Ranked variants of an antibody Fv against a YozE SAM-like protein

The target was the YozE SAM-like domain-containing protein from Lysinibacillus.

Target sequence: MTVNHASVLTKEYFISYLTLIMKSREYTLPQAESFALDFFFKGDNERYGLSTWFQFEKATKEIKEKLFENEVC

Starting Fv, with each chain numbered sequentially: VH: QVQLVESGGGVVQPGRSLRLSCAASGFTFKNNAMHWVRQAPGKGLEWVAVITQLSVTTYSVDSVKGRFTISRDNSKNTLFLQMNSLRAEDTAVYYCAKAITPSGTFYGMDVWGQGTTVTVSS VL: QSVLTQPPSVSAAPGQKVTISCSGSSSNIGYYNVSWYQQLPGTAPKLLIYDNNKRPSGIPDRFSGSKSGTSTTLGITGLQTGDEADYYCGTEDDDTNSGVFGGGTKLTVL

This is the structural model for those sequences.
Amino acid sequence: MTVNHASVLTKEYFISYLTLIMKSREYTLPQAESFALDFFFKGDNERYGLSTWFQFEKATKEIKEKLFENEVC
Amino acid sequence: QVQLVESGGGVVQPGRSLRLSCAASGFTFKNNAMHWVRQAPGKGLEWVAVITQLSVTTYSVDSVKGRFTISRDNSKNTLFLQMNSLRAEDTAVYYCAKAITPSGTFYGMDVWGQGTTVTVSS
Amino acid sequence: QSVLTQPPSVSAAPGQKVTISCSGSSSNIGYYNVSWYQQLPGTAPKLLIYDNNKRPSGIPDRFSGSKSGTSTTLGITGLQTGDEADYYCGTEDDDTNSGVFGGGTKLTVL
């Protein structure tokens, strides 16, 4: 069951944001993270408070774990 | 004056524990991922562990998983490595290192300490 | 034994150019950014190159980095005797789920 939250800057928001950047720009996860830091956070991971950065860290962790689980050699 | 200073090394017998500390100064510690890297005598560099800014993510090399725990206290600008069940092959100089940018886990380590020596011998 | 392969040694005369190679795979260099480190005898490593080809402040432009496919190369021009050191490539690796360094390359300036 998915619970909807009113927060705009959640883990789920950043998963969607990063996934869109990776898909549309053909970026790797590290490239999308760098893009987000430069353009979303304006080079400051505290720009929207530490709670927002915490959600961003959760999102990058989840994306990386998903990529790692789906590795094809 | 960005600086990292490791401490807590020593000579211990196999099976014992040590806790390494890394005191940071001259930068906003909580904005950087932090690493431990070790170097056995006469050998190359071996990455040991990393922790993200708010400790959401940690990774460590397989040879130390279950034995070593990386942690940080952002209020004290201090990085830690808890080293349990030490083995002879853990003998090395241990460096702490700062990631160069706030993004990503592996973006170059631009500031290194001078290292603390751990010797595990019977 | 390292997943990243470097030549164990290289040498060149003062003033000349040398390149140091580092070969990996799609699970590391092919996916992640690479960095290069210099370790002078008896000292801690020093960052020379990050994000494949960027120099941190204070690193002269005679040090350069490049990446192509699953390989990366450190270039050093205008060799000086003070450049004698061990050089390491570094990146992340998905197969081992860890950071990795190459085995190191000893540069001798003769």
């Amino acid at each position: 069951m998915t619970v909807n939250h009113a927060s705009v800057l959640t883990k789920e928001y950043f998963i969607s944001y990063l996934t869109l950047i990776m898909k549309s720009r053909e970026y790797t996860l590290p490239q999308a993270e760098s893009f987000a830091l430069d353009f979303f956070f304006k080079g400051d991971n505290e720009r929207y408070g530490l709670s927002t950065w915490f959600q961003f860290e959760k999102a990058t962790k989840e994306i990386k774990e998903k990529l790692f689980e789906n590795e094809v050699c | 004056q960005v600086q990292l200073v490791e401490s807590g090394g020593g000579v211990v017998q196999p099976g014992r524990s040590l806790r390494l500390s890394c005191a940071a100064s001259g930068f906003t510690f909580k904005n950087n991922a932090m690493h431990w890297v070790r170097q056995a005598p006469g050998k190359g560099l071996e990455w040991v562990a990393v922790i993200t800014q708010l400790s959401v993510t940690t990774y460590s090399v397989d040879s130390v998983k279950g034995r070593f725990t990386i942690s940080r206290d952002n209020s004290k600008n201090t990085l830690f490595l808890q080293m349990n069940s030490l083995r002879a092959e853990d003998t090395a100089v241990y460096y702490c290192a700062k990631a160069i940018t706030p993004s990503g886990t592996f973006y170059g380590m631009d500031v290194w300490g001078q290292g603390t020596t751990v010797t595990v011998s019977s | 034994q390292s997943v990243l392969t470097q030549p164990p040694s290289v040498s060149a005369a003062p003033g000349q150019k040398v390149t140091i190679s580092c070969s990996g795979s799609s699970s590391n260099i092919g996916y992640y950014n690479v960095s290069w480190y210099q370790q002078l005898p008896g000292t801690a490593p020093k960052l020379l190159i990050y994000d494949n080809n960027k120099r941190p402040s204070g690193i002269p432009d005679r040090f350069s980095g490049s990446k192509s496919g699953t390989s990366t190369t450190l270039g050093i021009t205008g060799l000086q005797t003070g450049d004698e050191a061990d050089y390491y490539c570094g990146t992340e690796d998905d197969d081992t789920n860890s950071g990795v360094f190459g085995g190191g390359t000893k540069l001798t300036v003769l």

All structures and effects of edits were computed predictions, not measurements.

The first variant changed L to F at heavy position 54, in CDR-H2. The leucine lay against target L50, W53, F54 and E57, and its backbone hydrogen-bonded to E57. Against the target, this variant was predicted to perform far worse than the starting design, which remained the reference (the best design so far). No reliable binding pose emerged. A rigid ring may have been too bulky for a surface that fitted leucine.

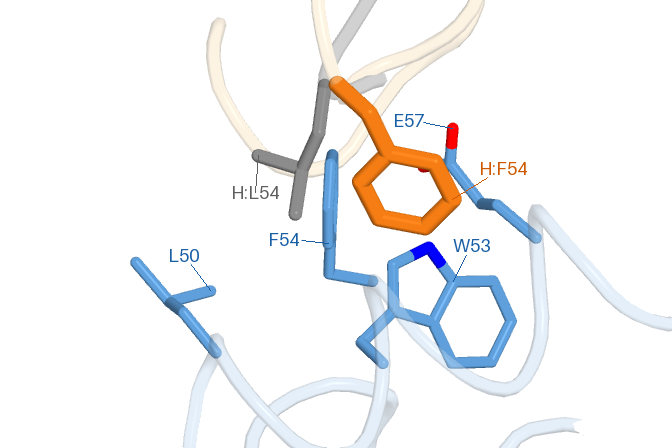
Heavy L to F at position 54, overlaid on the reference pose, with the old side chain gray, the new one orange and target L50, W53, F54 and E57 blue. Dashes in these pictures mark polar contacts in a single prediction; the text follows the consensus of the predictions, so the two can differ.

Next came Q to Y at heavy position 53, where the glutamine rested on target W53. Engineered into the reference, the edit greatly loosened predicted binding. The complex could not be placed with confidence, so the cause was uncertain, but there may have been no room for a second ring beside the tryptophan.

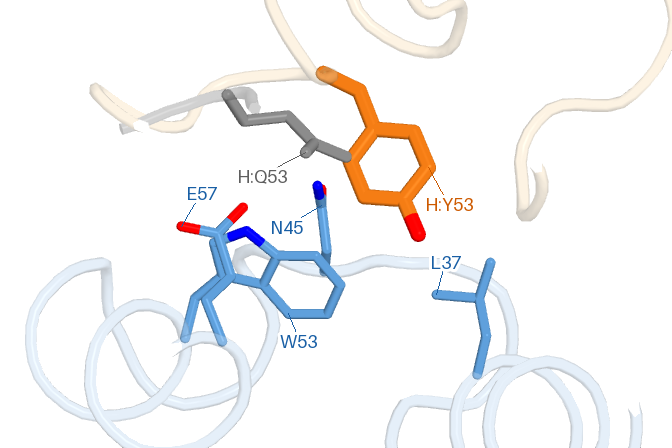
Heavy Q to Y at position 53, with target L37, N45, W53 and E57.

In the same loop, V to G at heavy position 56 replaced a residue that touched target F54, E57 and K58 and made backbone hydrogen bonds to E57 and K61. Predicted binding went down sharply, and the pose became uncertain. Glycine probably gave up nonpolar contact while making a hydrogen-bonded stretch of backbone more flexible.

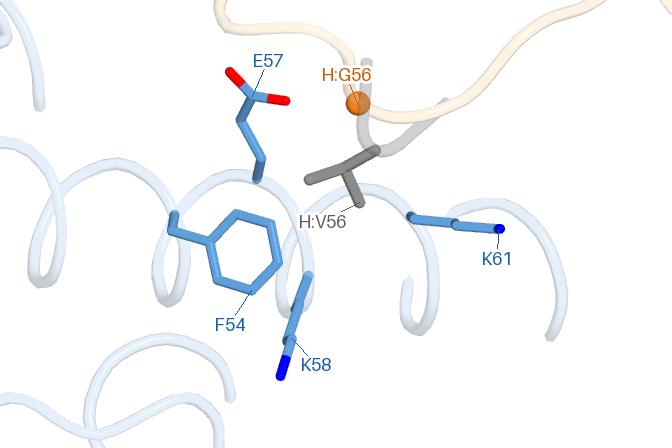
Heavy V to G at position 56, overlaid on the reference pose, with target F54, E57, K58 and K61.

In CDR-L3, E to Q at light position 92 neutralized a residue that formed a salt bridge with target K64. The variant was predicted to perform far worse than the reference and gave no dependable pose. Since glutamine keeps roughly the size and shape of glutamate, the missing negative charge was the likeliest cause.

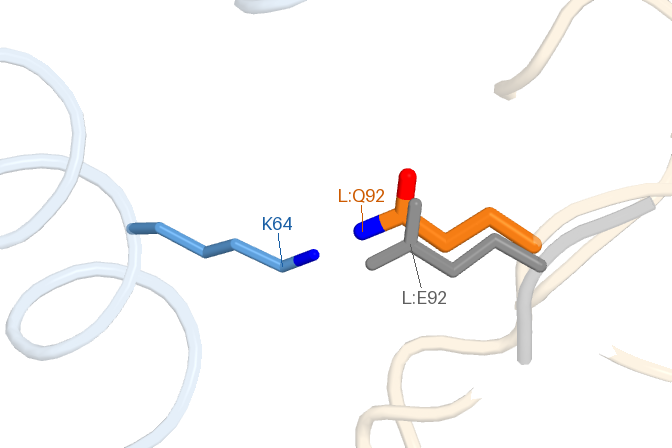
Light E to Q at position 92, overlaid on the reference pose, with target K64.

Back in CDR-H2, T to F at heavy position 52 replaced a hydrogen-bond partner of target E57. Built into the reference, it weakened modelled binding by a wide margin. The new contacts could not be established, but a large nonpolar ring with no hydroxyl would probably be a poor neighbor for that carboxylate.

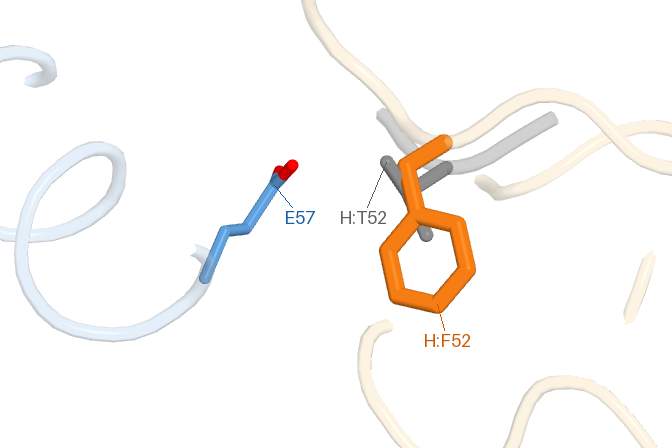
Heavy T to F at position 52, overlaid on the reference pose, with target E57.

The next variant combined N to F at heavy position 31, in CDR-H1, with Y to T at light position 32, in CDR-L1. The asparagine grazed target N45 and E46, and the tyrosine lay against target P30. Expected binding went down, with no trustworthy pose to inspect. Either a nonpolar ring beside a polar loop or reduced cover over the proline could have been responsible.

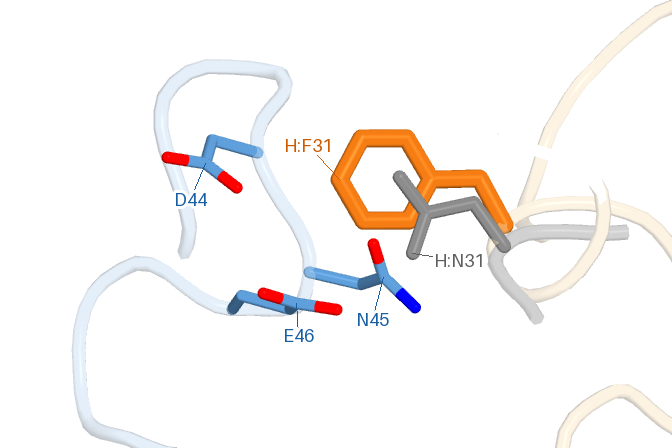
Heavy N to F at position 31, with target D44, N45 and E46.

Another pair joined T to S at heavy position 28, in CDR-H1, with S to R at heavy position 103, in CDR-H3. Both old residues made only glancing contact, the threonine with target E46 and the serine with target E33 and L37. Against the target, the variant was predicted to fare far worse than the reference, and its placement was unresolved. Arginine may have crowded the site despite the nearby glutamate, although neither edit was tested alone.

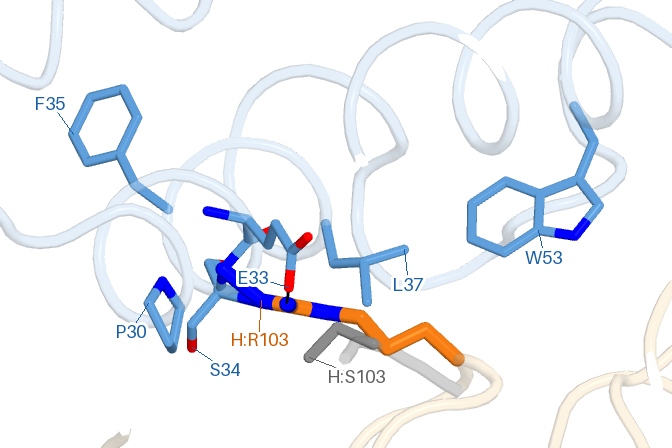
Heavy S to R at position 103, with target P30, E33, S34, F35, L37 and W53.

The edit S to G at heavy position 55 removed a CDR-H2 side chain from a residue that only brushed target E57. Introduced into the reference, it greatly loosened predicted binding and left no convincing pose. So faint a contact did not explain the loss, which may instead have reflected a change in the loop's shape or flexibility.

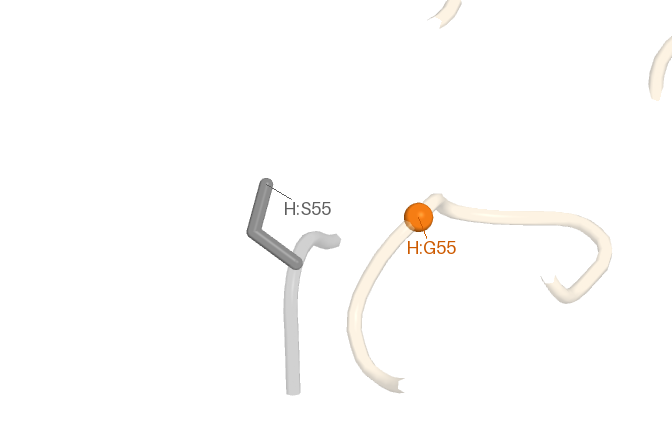
Heavy S to G at position 55, with no target residue near enough to be drawn.

In CDR-L3, D to R at light position 95 reversed the charge of a residue that had no consistent contact with the target. Predicted binding went up, and this variant became the reference. The arginine just reached target F68 and E71. With so little direct contact, the benefit was probably electrostatic, as a positive charge had replaced a negative one near the glutamate.

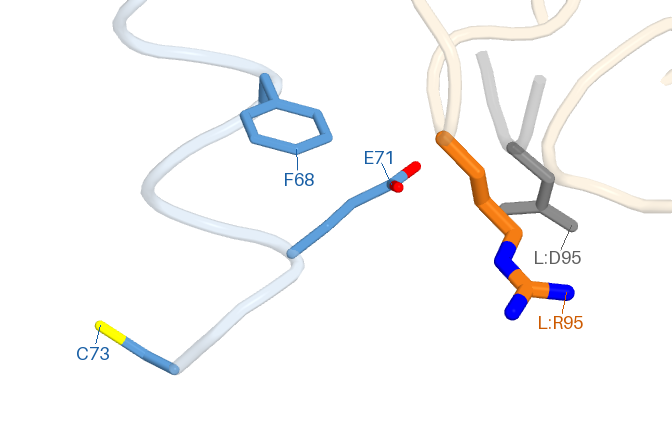
Light D to R at position 95, with target F68, E71 and C73.

The following edit was P to F at heavy position 102, in CDR-H3, where the proline sat against target L37 and W53. The variant was predicted to perform worse than the reference and was set aside. Its pose was too uncertain to interpret. Proline may have supplied both a compact contact and a backbone constraint that phenylalanine could not reproduce.

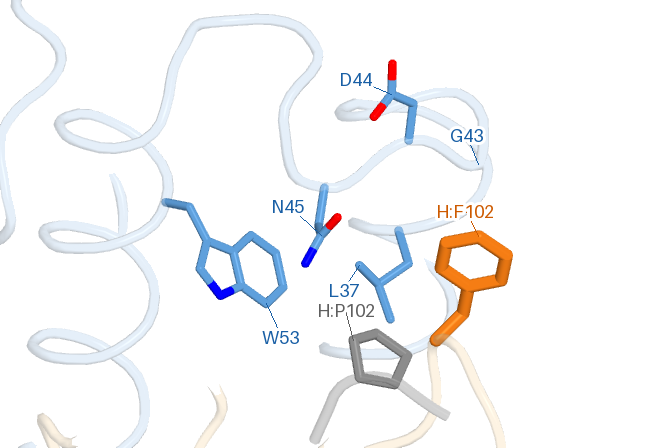
Heavy P to F at position 102, with target L37, G43, D44, N45 and W53.

In CDR-L1, N to F at light position 33 replaced a residue with no lasting target contact. Engineered into the reference, the edit tightened predicted binding and was carried forward. The ring settled against target P30 and Q31, while heavy Y107 gained contact with that proline and a hydrogen bond to its backbone. The larger side chain probably covered a surface at the start of the target helix that asparagine had left unused.

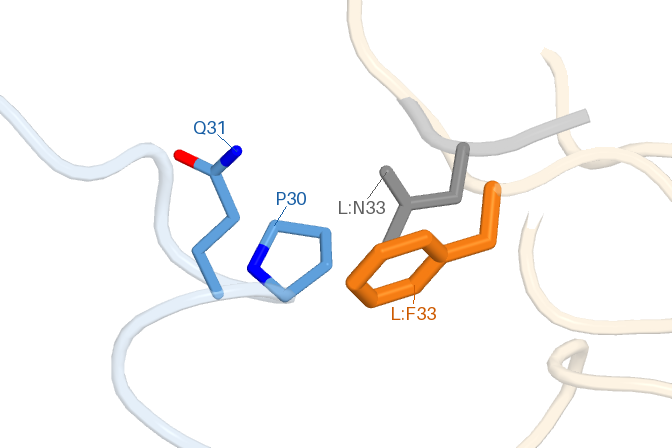
Light N to F at position 33, with target P30 and Q31.

Then came D to I at light position 94, in CDR-L3. The aspartate touched target F68 and sat close to the like charge of target E71. Modelled binding went up, making this the new reference. Isoleucine lay against target L67 and E71. Elsewhere, heavy T57 picked up target K61 and light Y31 picked up target L29 and L67, while heavy N31 lost its contact with target N45. Relief of charge repulsion and added nonpolar contact could both have contributed.

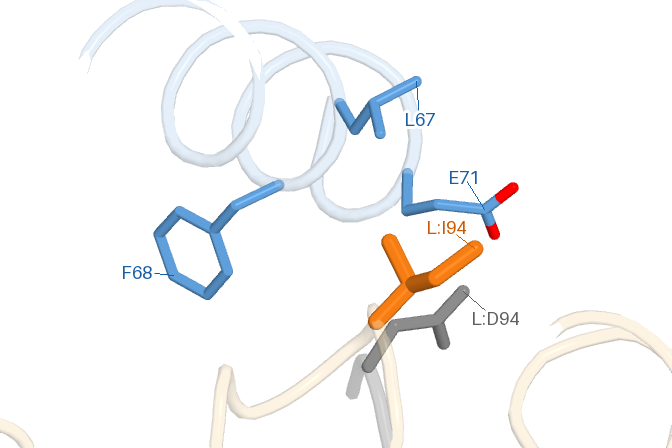
Light D to I at position 94, with target L67, F68 and E71.

The edit V to G at heavy position 56 was repeated in this background. The valine still touched target F54, E57 and K58, with backbone hydrogen bonds to E57 and K61. Against the target, the variant was predicted to perform far worse than the reference. Glycine kept only a faint contact with target E57. Although heavy P102 gained contact with target W53, heavy L54 no longer rested on E57, and light R95 lost a salt bridge it had by then formed with target E71. The valine therefore seemed to help seat the wider interface.

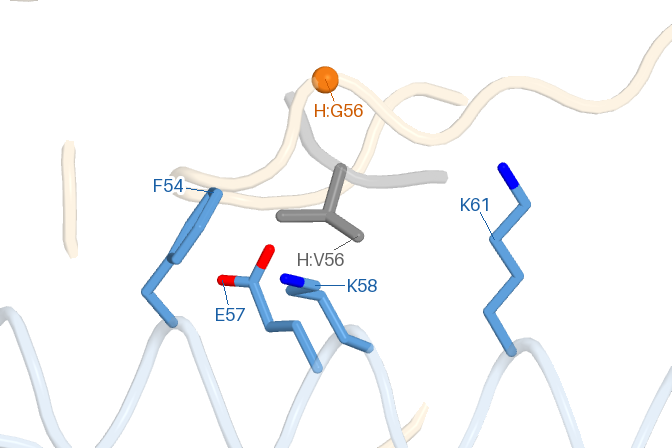
Heavy V to G at position 56, with target F54, E57, K58 and K61.

The next variant paired Y to G at heavy position 107, in CDR-H3, with I to L at light position 94. The tyrosine touched target P30 and hydrogen-bonded to its backbone and to target E33, while the isoleucine touched target L67 and E71. Built into the reference, the pair tightened predicted binding, and both edits were kept. Glycine made no regular contact, and leucine retained the partners of isoleucine. These contacts did not explain the gain, which could not be assigned to either edit.

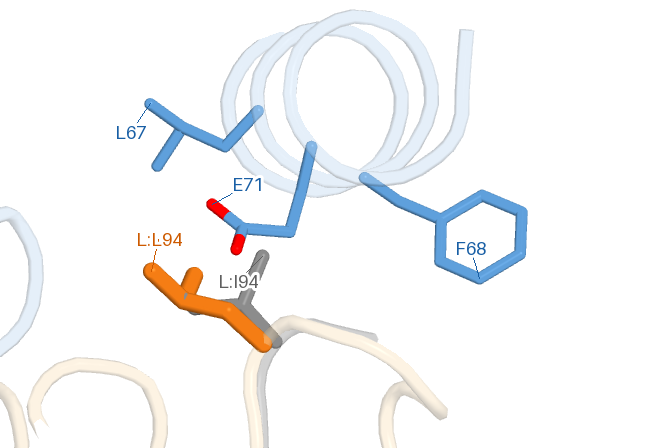
Light I to L at position 94, with target L67, F68 and E71.

Another variant combined P to Y at heavy position 102 with Y to T at light position 31. The proline now touched target L37 and N45. The CDR-L1 tyrosine spanned target T28, L29, P30 and L67 and hydrogen-bonded to the L29 backbone. Expected binding fell steeply, so the reference stood. Heavy Y102 touched only target L37, and light T31 merely skimmed target T28. Heavy K30 shifted its packing from target L50 to E46, and heavy N31 lost a hydrogen bond to E46. Losing the broad tyrosine contact probably hurt, but an aromatic residue at heavy 102 had already been disfavored alone, so both edits may have mattered.

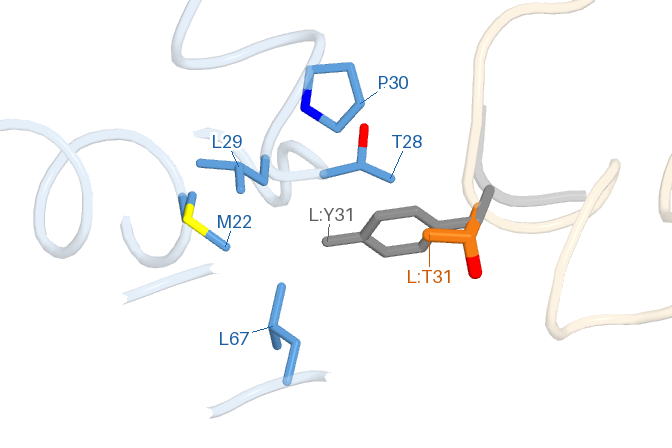
Light Y to T at position 31, with target M22, T28, L29, P30 and L67.

The edit S to V at heavy position 103 replaced a serine in slight contact with target S34 and L37. Engineered into the reference, it roughly preserved predicted binding and was not carried forward. Valine pressed against target E33, S34, L37 and W53. The extra contact brought no clear advantage, perhaps because covering polar groups offset the nonpolar gain.

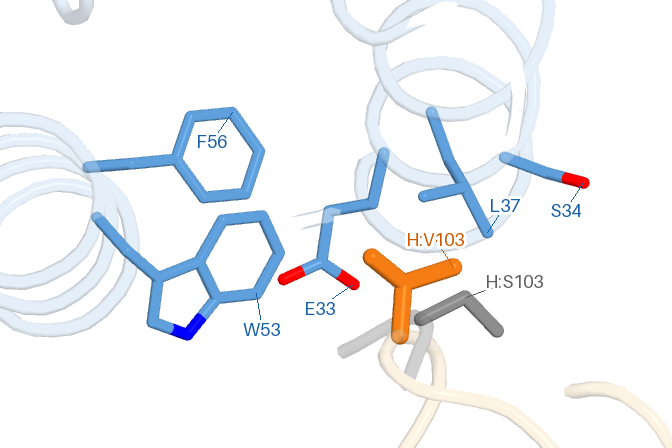
Heavy S to V at position 103, with target E33, S34, L37, W53 and F56.

The best design overall carried Y to G at heavy position 107, N to F at light position 33, D to L at light position 94 (by way of I) and D to R at light position 95. It was predicted to bind far better than the starting design, with a confidently modelled interface.

Final sequence: VH: QVQLVESGGGVVQPGRSLRLSCAASGFTFKNNAMHWVRQAPGKGLEWVAVITQLSVTTYSVDSVKGRFTISRDNSKNTLFLQMNSLRAEDTAVYYCAKAITPSGTFGGMDVWGQGTTVTVSS VL: QSVLTQPPSVSAAPGQKVTISCSGSSSNIGYYFVSWYQQLPGTAPKLLIYDNNKRPSGIPDRFSGSKSGTSTTLGITGLQTGDEADYYCGTEDLRTNSGVFGGGTKLTVL

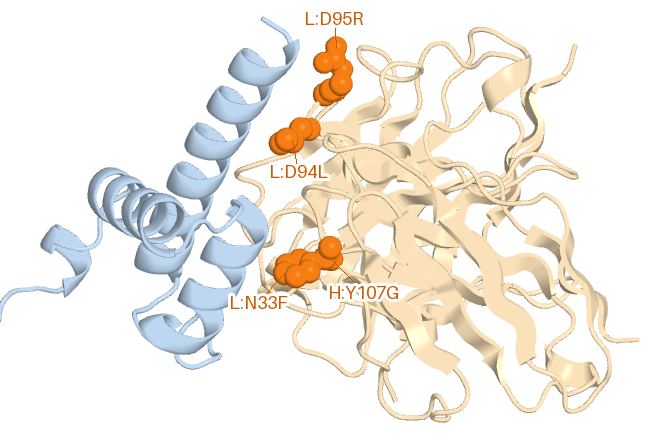
The whole final complex, with the target pale blue, the binder pale orange and side chains that differ from the start as orange spheres.

On the heavy chain, the predictions favored an unchanged CDR-H2 against the target helix bearing W53, F54 and E57. That meant a small hydrogen-bonding residue at heavy 52, glutamine at 53, serine at 55 and branched aliphatic side chains at 54 and 56. Aromatic replacements at heavy 52, 53 and 54 and glycine at 55 or 56 were all strongly disfavored. In CDR-H3, proline was preferred to an aromatic ring at heavy 102, serine and valine served about equally at 103, and the tyrosine at 107 was dispensable, at least alongside light L94.

On the light chain, the predictions favored aromatic cover around target P30, shown directly for light F33 and only through paired edits for light Y31 and Y32. In CDR-L3 they favored chemistry matched to each neighbor: an acid at light 92 for target K64, an aliphatic side chain at light 94 for target L67, and a positive charge at light 95 for target E71. They argued against neutralizing light E92 and against leaving acidic residues near target E71.